# Side-chain swaps in a minibinder against a bacterial HIT domain-containing protein

The surface covered by this binder ran from the target's N-terminus along a short helix to a neighbouring strand and loops, mixing nonpolar side chains with polar and charged ones. The target was a bacterial HIT domain-containing protein, and the 70-residue minibinder faced it with its second and third helices.

Target sequence: MHHKCLVCERISKILNHENPYFVAELETGYVVLGDFQFFKGYVLLLCKQHKTELHQLDEEFKVKFLKEMSEVAEAVHLAFQPKKINYEMLGNAYSHLHWHIIPRYEDDPNPLKPIWAMDSKIINAGETRPNDQELSELKEKLLNALKTTVDSDRLVI

Starting binder sequence: MEFFTEEELRAMMRKVVRMAGGDDNLLYAMSDFSNYLLKNGVLKSREEARYARKAFLRFAKNPDERELLK

Here is the predicted structure of the unmutated complex.
Amino acid sequence: MHHKCLVCERISKILNHENPYFVAELETGYVVLGDFQFFKGYVLLLCKQHKTELHQLDEEFKVKFLKEMSEVAEAVHLAFQPKKINYEMLGNAYSHLHWHIIPRYEDDPNPLKPIWAMDSKIINAGETRPNDQELSELKEKLLNALKTTVDSDRLVI
Amino acid sequence: MEFFTEEELRAMMRKVVRMAGGDDNLLYAMSDFSNYLLKNGVLKSREEARYARKAFLRFAKNPDERELLK
Repeated sequence: MHHKCLVCERISKILNHENPYFVAELETGYVVLGDFQFFKGYVLLLCKQHKTELHQLDEEFKVKFLKEMSEVAEAVHLAFQPKKINYEMLGNAYSHLHWHIIPRYEDDPNPLKPIWAMDSKIINAGETRPNDQELSELKEKLLNALKTTVDSDRLVI
Repeated sequence: MEFFTEEELRAMMRKVVRMAGGDDNLLYAMSDFSNYLLKNGVLKSREEARYARKAFLRFAKNPDERELLK
């Protein structure tokens, strides 16, 4: 277990039922809401394996991981009805494989750019963190959508 | 509530450690093995799986407990 990896640390908290942003477990990853909800419905799919590049995954796991990313993205579409979804795997700061699934809306202040082109003081502002009630509502919306895009025997809550 | 004795949990964890083949895969092996046991009816509920996973994590984080698993 890599205690120096922040993604592994977040997975540890999920396993210990200490991550309030956790929504669901799939075969290849954990679905969590992003800490900051400037883009409401911003979701991460955290890879279960501590790997830093897609080509390091064996073929069967890799195909499932990519398919599950698509199923989560479809759930985000159904739950939050964005104008567009951005699908991003960057990993420069945290190299453990994880997908950013980012809904973009009509009122987007900078719609032609990735969200990271915006000032982080705006998108990561404290007021964009959901309170407990807001977080519960976001999780419920997404989970209900996931029940329609992921087979029930692969969805663990 | 106690679903398993410590001895039973250590037996499960020894299999998790063997499946992982190293620290890099340990968290994955914990989830994979417990999900396998749940699907096959060895773990009777998600509550039992949660209980077992917490023990696996405790064993993995405690060097003395991991040494006893060898």

Every structure and effect on binding described here came from computation, not experiment. Each round made one swap in the parent, meaning the best binder so far, beginning with the starting design.

## Round 1: R53K

The predicted effect of R53K, in helix 3, was strongly negative. Arginine had rested against target L15 and formed a salt bridge with target E25, whereas the lysine variant had no reliable pose. Lysine kept the charge, so arginine's reach or its flat guanidinium group probably mattered.

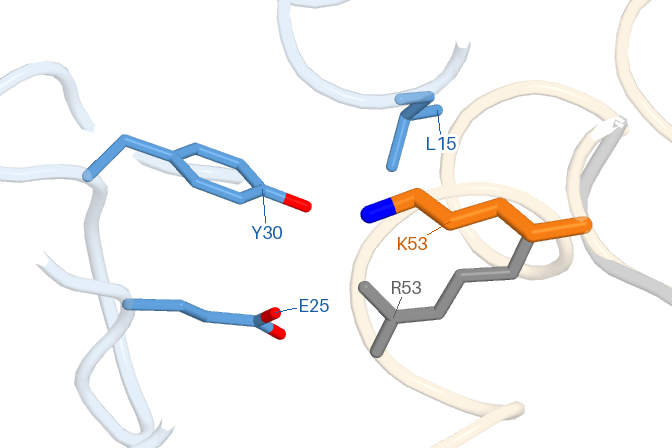
R53K overlaid on the parent's pose near target L15, E25 and Y30, with the old side chain gray, the new one orange and target residues blue. Dashes in these pictures mark polar contacts in a single prediction; the text follows the consensus of the predictions, so the two can differ.

## Round 2: L27M

L27M, in helix 2, made the design far less likely to bind, by the model. Leucine had nestled among target M1, C8 and I11, and with methionine the binder could not be placed confidently. Both residues are nonpolar, which suggested that the patch favored leucine's branched shape over a flexible chain.

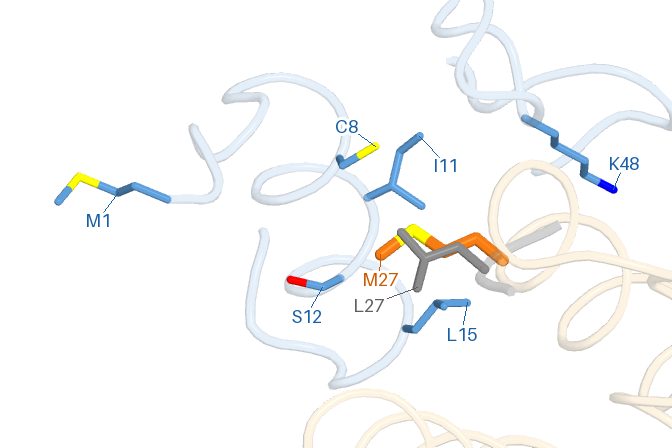
L27M with target M1, C8, I11, S12, L15 and K48.

## Round 3: K54H

K54H, in helix 3, had a large negative predicted effect. Lysine had lain against target N16, but the variant's position was uncertain. A shorter, mostly neutral ring may have been a poor substitute for the long, charged chain.

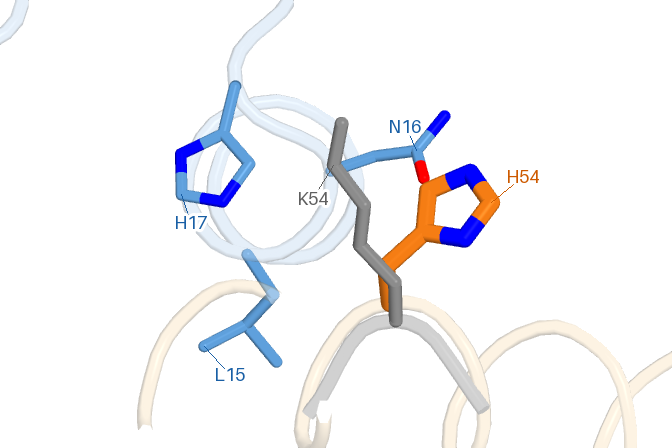
K54H beside target L15, N16 and H17.

## Round 4: S31K

The model rated binding much less likely with S31K in helix 2. Serine had only grazed target E25, Y30 and K48, and no dependable complex emerged with lysine. The space may have been too tight for a long side chain, even with an acidic partner nearby.

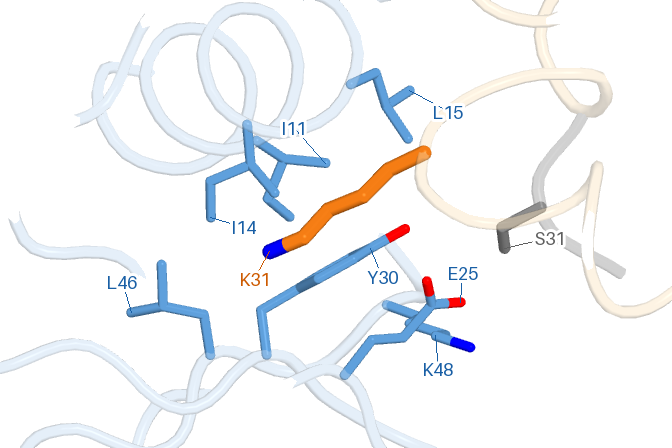
S31K overlaid on the parent's pose, among target residues including E25, Y30 and K48.

## Round 5: K61M

For K61M, in helix 3, the prediction was sharply negative. Lysine had leaned on target M1, and the variant lacked a convincing pose. Methionine offered a similar length without the amino group, hinting that a polar tip was useful here.

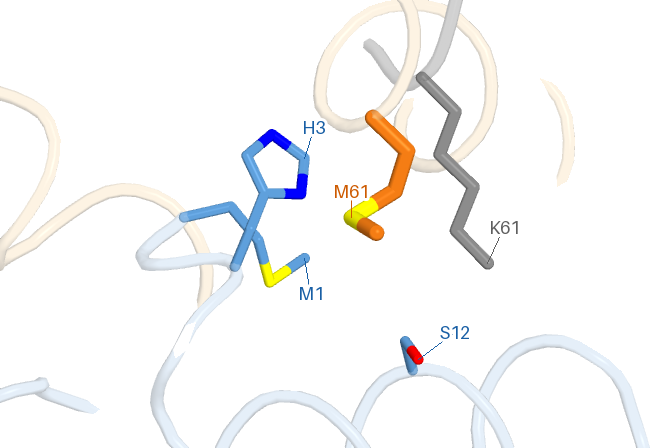
K61M near target M1, H3 and S12.

## Round 6: D23M

D23M, in helix 2, left the design much less likely to bind in the model. Aspartate's backbone had hydrogen-bonded to the backbone of target M1, while the variant found no clear placement. Methionine has the same backbone groups, so that contact alone did not explain the loss.

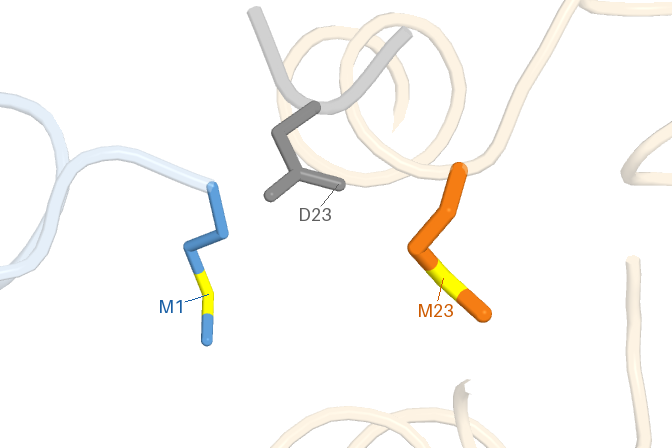
D23M superimposed on the parent's pose beside target M1.

## Round 7: D24I

The computed effect of D24I, also in helix 2, was heavily negative. Aspartate had touched target H2 and hydrogen-bonded to it. Isoleucine's side chain cannot form hydrogen bonds, which may be why no trustworthy pose remained.

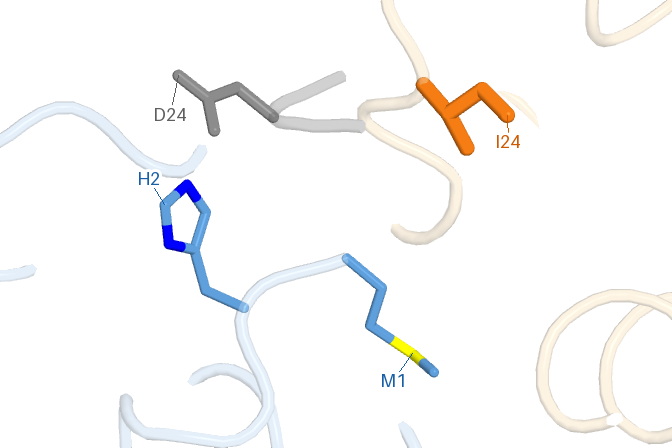
D24I laid onto the parent's pose near target M1 and H2.

## Round 8: S31Y

With S31Y, modelled binding became far less likely. Serine's light touch on target E25, Y30 and K48 gave way to an uncertain arrangement. An aromatic ring fared as lysine had, pointing to bulk as the shared problem.

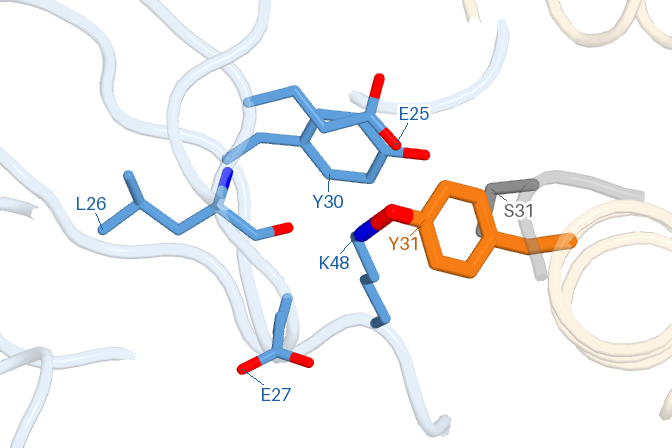
S31Y with target E25, L26, E27, Y30 and K48.

## Round 9: D23L

D23L produced a strongly negative predicted effect. The parent's backbone link to target M1 could no longer be assigned with confidence. Aspartate often stabilizes the start of a helix, so leucine may have disturbed the local shape behind that link.

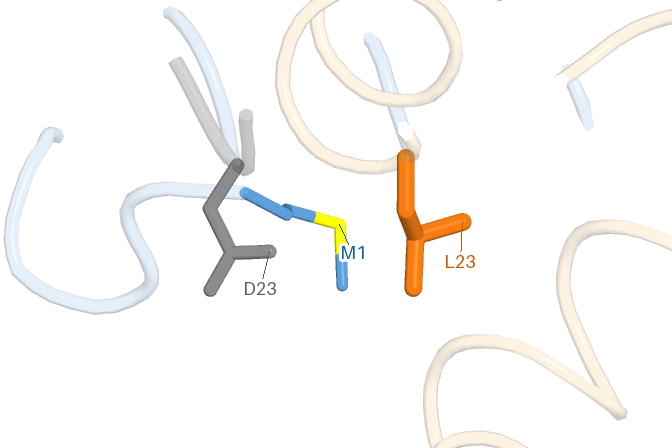
D23L overlaid on the parent's pose next to target M1.

## Round 10: D23K

By the model, the D23K variant was far less likely to bind. It too lacked a reliable pose in which to meet the backbone of target M1. Lysine is charged, so polarity alone seemed insufficient to replace the short, acidic aspartate.

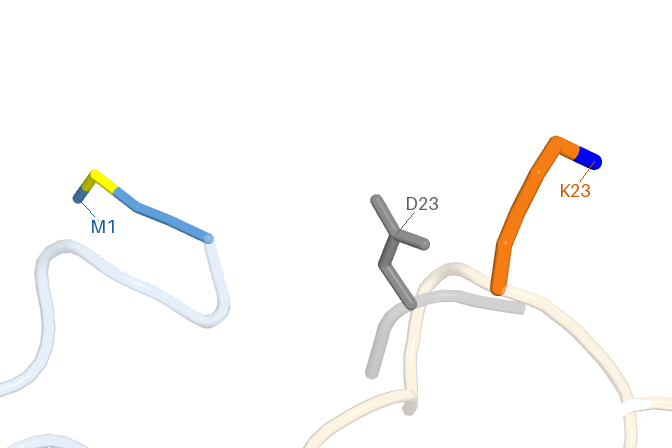
D23K beside target M1.

## Round 11: Y28L

Y28L, in helix 2, was strongly negative in its predicted effect. Tyrosine had spread across target K48, Q49 and F61, and leucine left the docking uncertain. The smaller side chain probably could not cover the surface that the broad ring had.

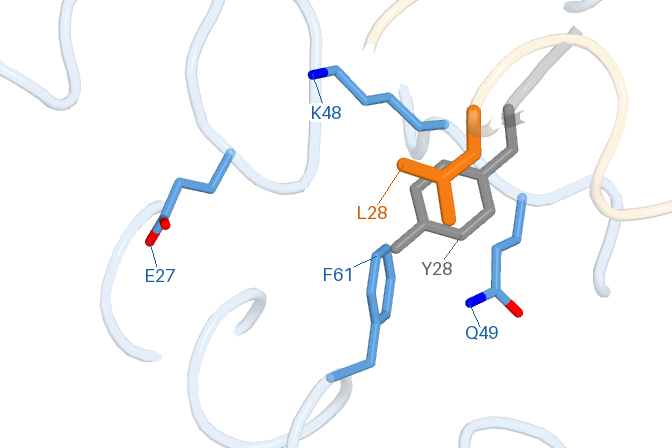
Y28L with target E27, K48, Q49 and F61.

## Round 12: L27Y

The model made binding much less likely after L27Y. Leucine's fit against target M1, C8 and I11 had no dependable counterpart in the variant. Tyrosine may have been too large for the patch, consistent with a preference for leucine's shape.

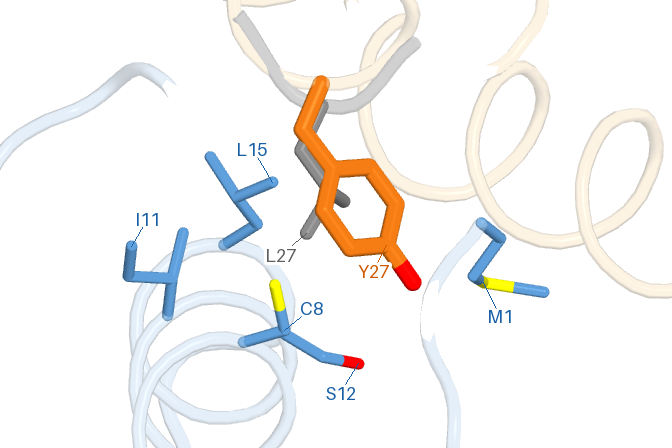
L27Y among target M1, C8, I11, S12 and L15.

## Round 13: R50I

The predicted effect of R50I, in helix 3, was strongly positive, and this variant became the parent. Isoleucine lay against target H17, as arginine had. The new contacts arose elsewhere: binder L26 met target M1, and binder L27 and M30 met target L15. A compact nonpolar residue in place of a long, charged one may have let helix 2 settle closer to the target.

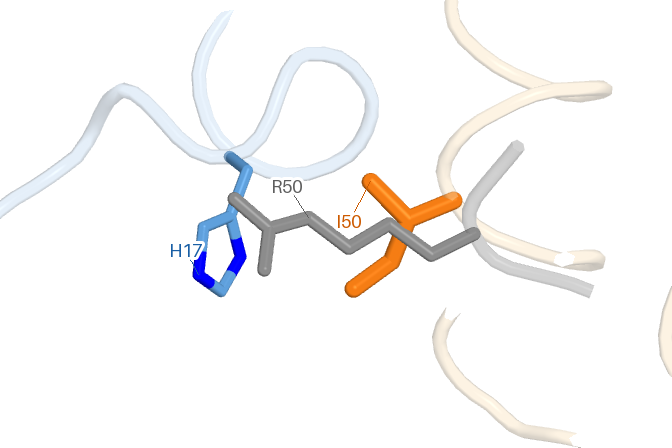
R50I beside target H17.

## Round 14: L57V

L57V, in helix 3, made the design more likely to bind, by the model, and was carried forward with R50I. Leucine had touched target S12, L15 and N16, whereas valine touched only L15. Meanwhile, binder D23 gained a hydrogen bond to the backbone of target M1, binder D24 formed a salt bridge with target K51, and binder N25 reached target Q49. Trimming this side chain perhaps allowed a better fit elsewhere.

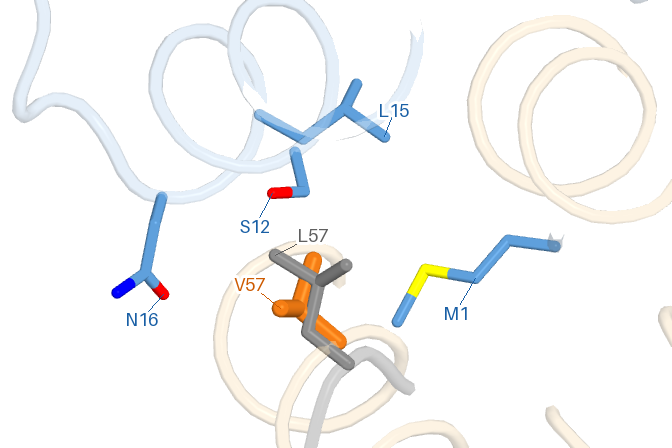
L57V with target M1, S12, L15 and N16.

## Round 15: D23W

D23W had a large negative effect on predicted binding. In this parent, aspartate had both rested on target M1 and hydrogen-bonded to its backbone, but tryptophan yielded no credible placement. Like the other replacements here, it added bulk and removed the negative charge, and either change could have been responsible.

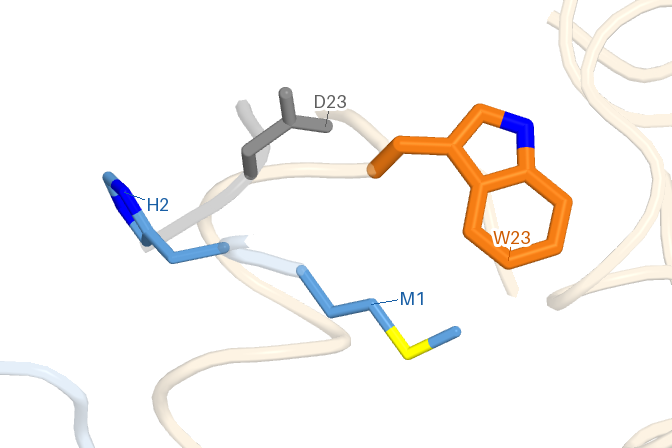
D23W superimposed on the parent's pose near target M1 and H2.

## Round 16: D24L

Binding was far less likely with D24L, according to the model. Aspartate had made a hydrogen bond to target H2, a backbone hydrogen bond with target H50 and a salt bridge with target K51. Leucine, like isoleucine earlier, left the pose unresolved, suggesting that a hydrocarbon side chain did not suit these polar neighbours.

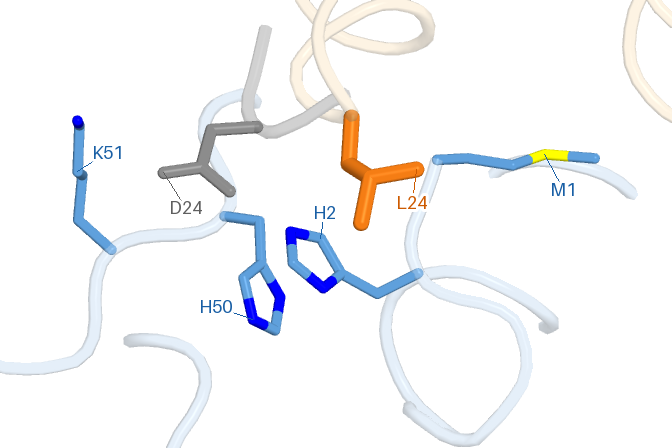
D24L laid onto the parent's pose with target M1, H2, H50 and K51.

## Round 17: K61Y

For K61Y, the predicted effect was negative. Tyrosine kept lysine's contact with target M1 and its hydrogen bond to target S12, and also pressed against S12, but it lost the salt bridge with target E9. Binder A60 gained contact with target M1, while binder D23 lost part of its hold on that residue and binder D24 lost its backbone bond to target H50. The added packing apparently did not repay these losses.

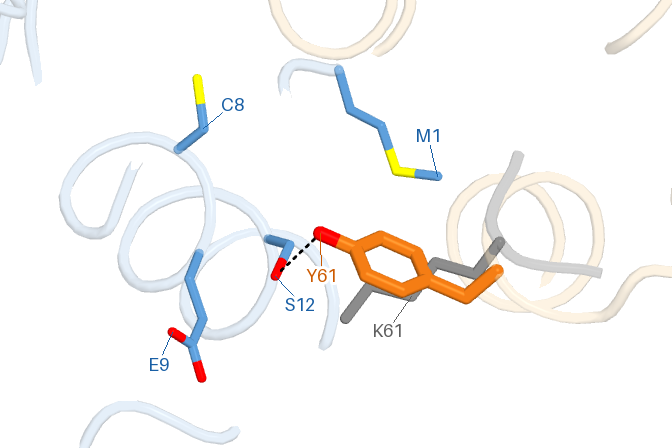
K61Y near target M1, C8, E9 and S12.

## Round 18: A49L

A49L, in helix 3, had a positive computed effect and joined R50I and L57V in the parent. Alanine had made no consistent target contact, and leucine only brushed target V156. Binder D23 lost its added hydrogen bond to target M1, and binder D24 lost its links to target H50 and K51. These contacts did not explain the gain.

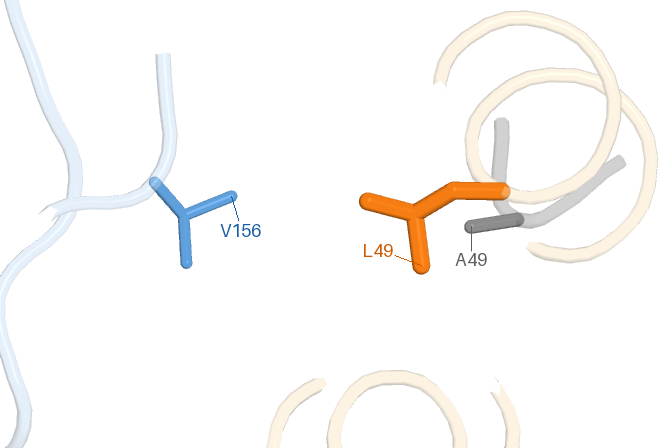
A49L beside target V156.

## Round 19: L27V

The L27V variant was less likely to bind, by the model, and the parent stayed unchanged. Leucine had spanned target M1, C8, I11 and S12, while valine reached only I11. Binder D23 also lost its backbone bond with target M1, and binder K61 its salt bridge with target E9. Valine was probably too short to fill the patch and steady the nearby contacts.

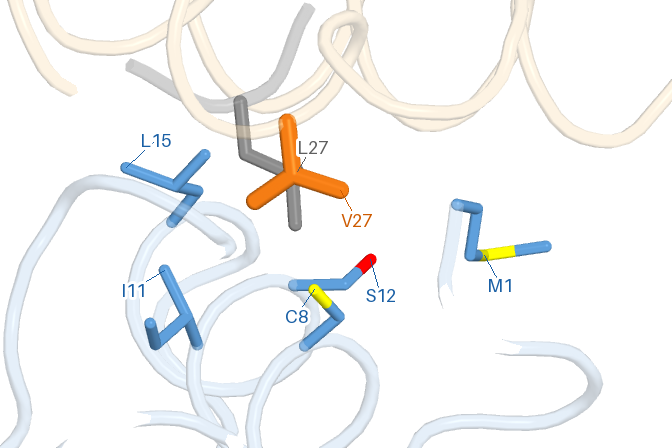
L27V among target M1, C8, I11, S12 and L15.

## The design with A49L, R50I and L57V

The best design overall carried A49L, R50I and L57V. By the model, it was far more likely to bind than the start, and its interface was predicted with confidence.

Final binder sequence: MEFFTEEELRAMMRKVVRMAGGDDNLLYAMSDFSNYLLKNGVLKSREELIYARKAFVRFAKNPDERELLK

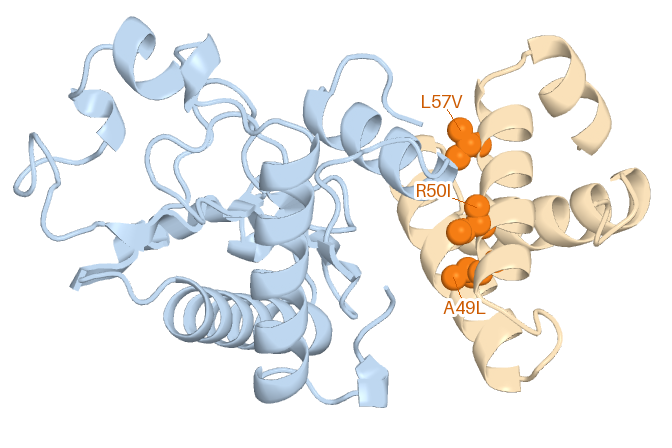
The whole final complex, with the target pale blue, the binder pale orange and the side chains from A49L, R50I and L57V as orange spheres.

## What the predictions favored against this target

On binder helix 2, the predictions favored closely matched shapes: leucine at 27 against target M1, C8, I11 and S12, tyrosine at 28 across target K48, Q49 and F61, and a small serine at 31, hydrogen-bonded to target Y30. Aspartate was preferred at binder 23 and 24, near the target's N-terminus, although D24 was not among the final contacts.

On binder helix 3, they favored arginine at 53 for target E25, lysine at 54 for target N16, and lysine at 61 for target E9 and S12. Compact nonpolar residues suited binder 50 and 57, facing target L15 to H17, and leucine helped at 49 for unclear reasons. Binder M30, N35 and R46 also met target L15, E25 and I157, respectively, but were never varied.

The changes to avoid, by the model, were adding bulk at binder 23 or 31, placing a nonpolar residue at 24, reshaping L27, shrinking Y28, and replacing the basic residues at 53, 54 or 61, even with a swap as mild as R53K.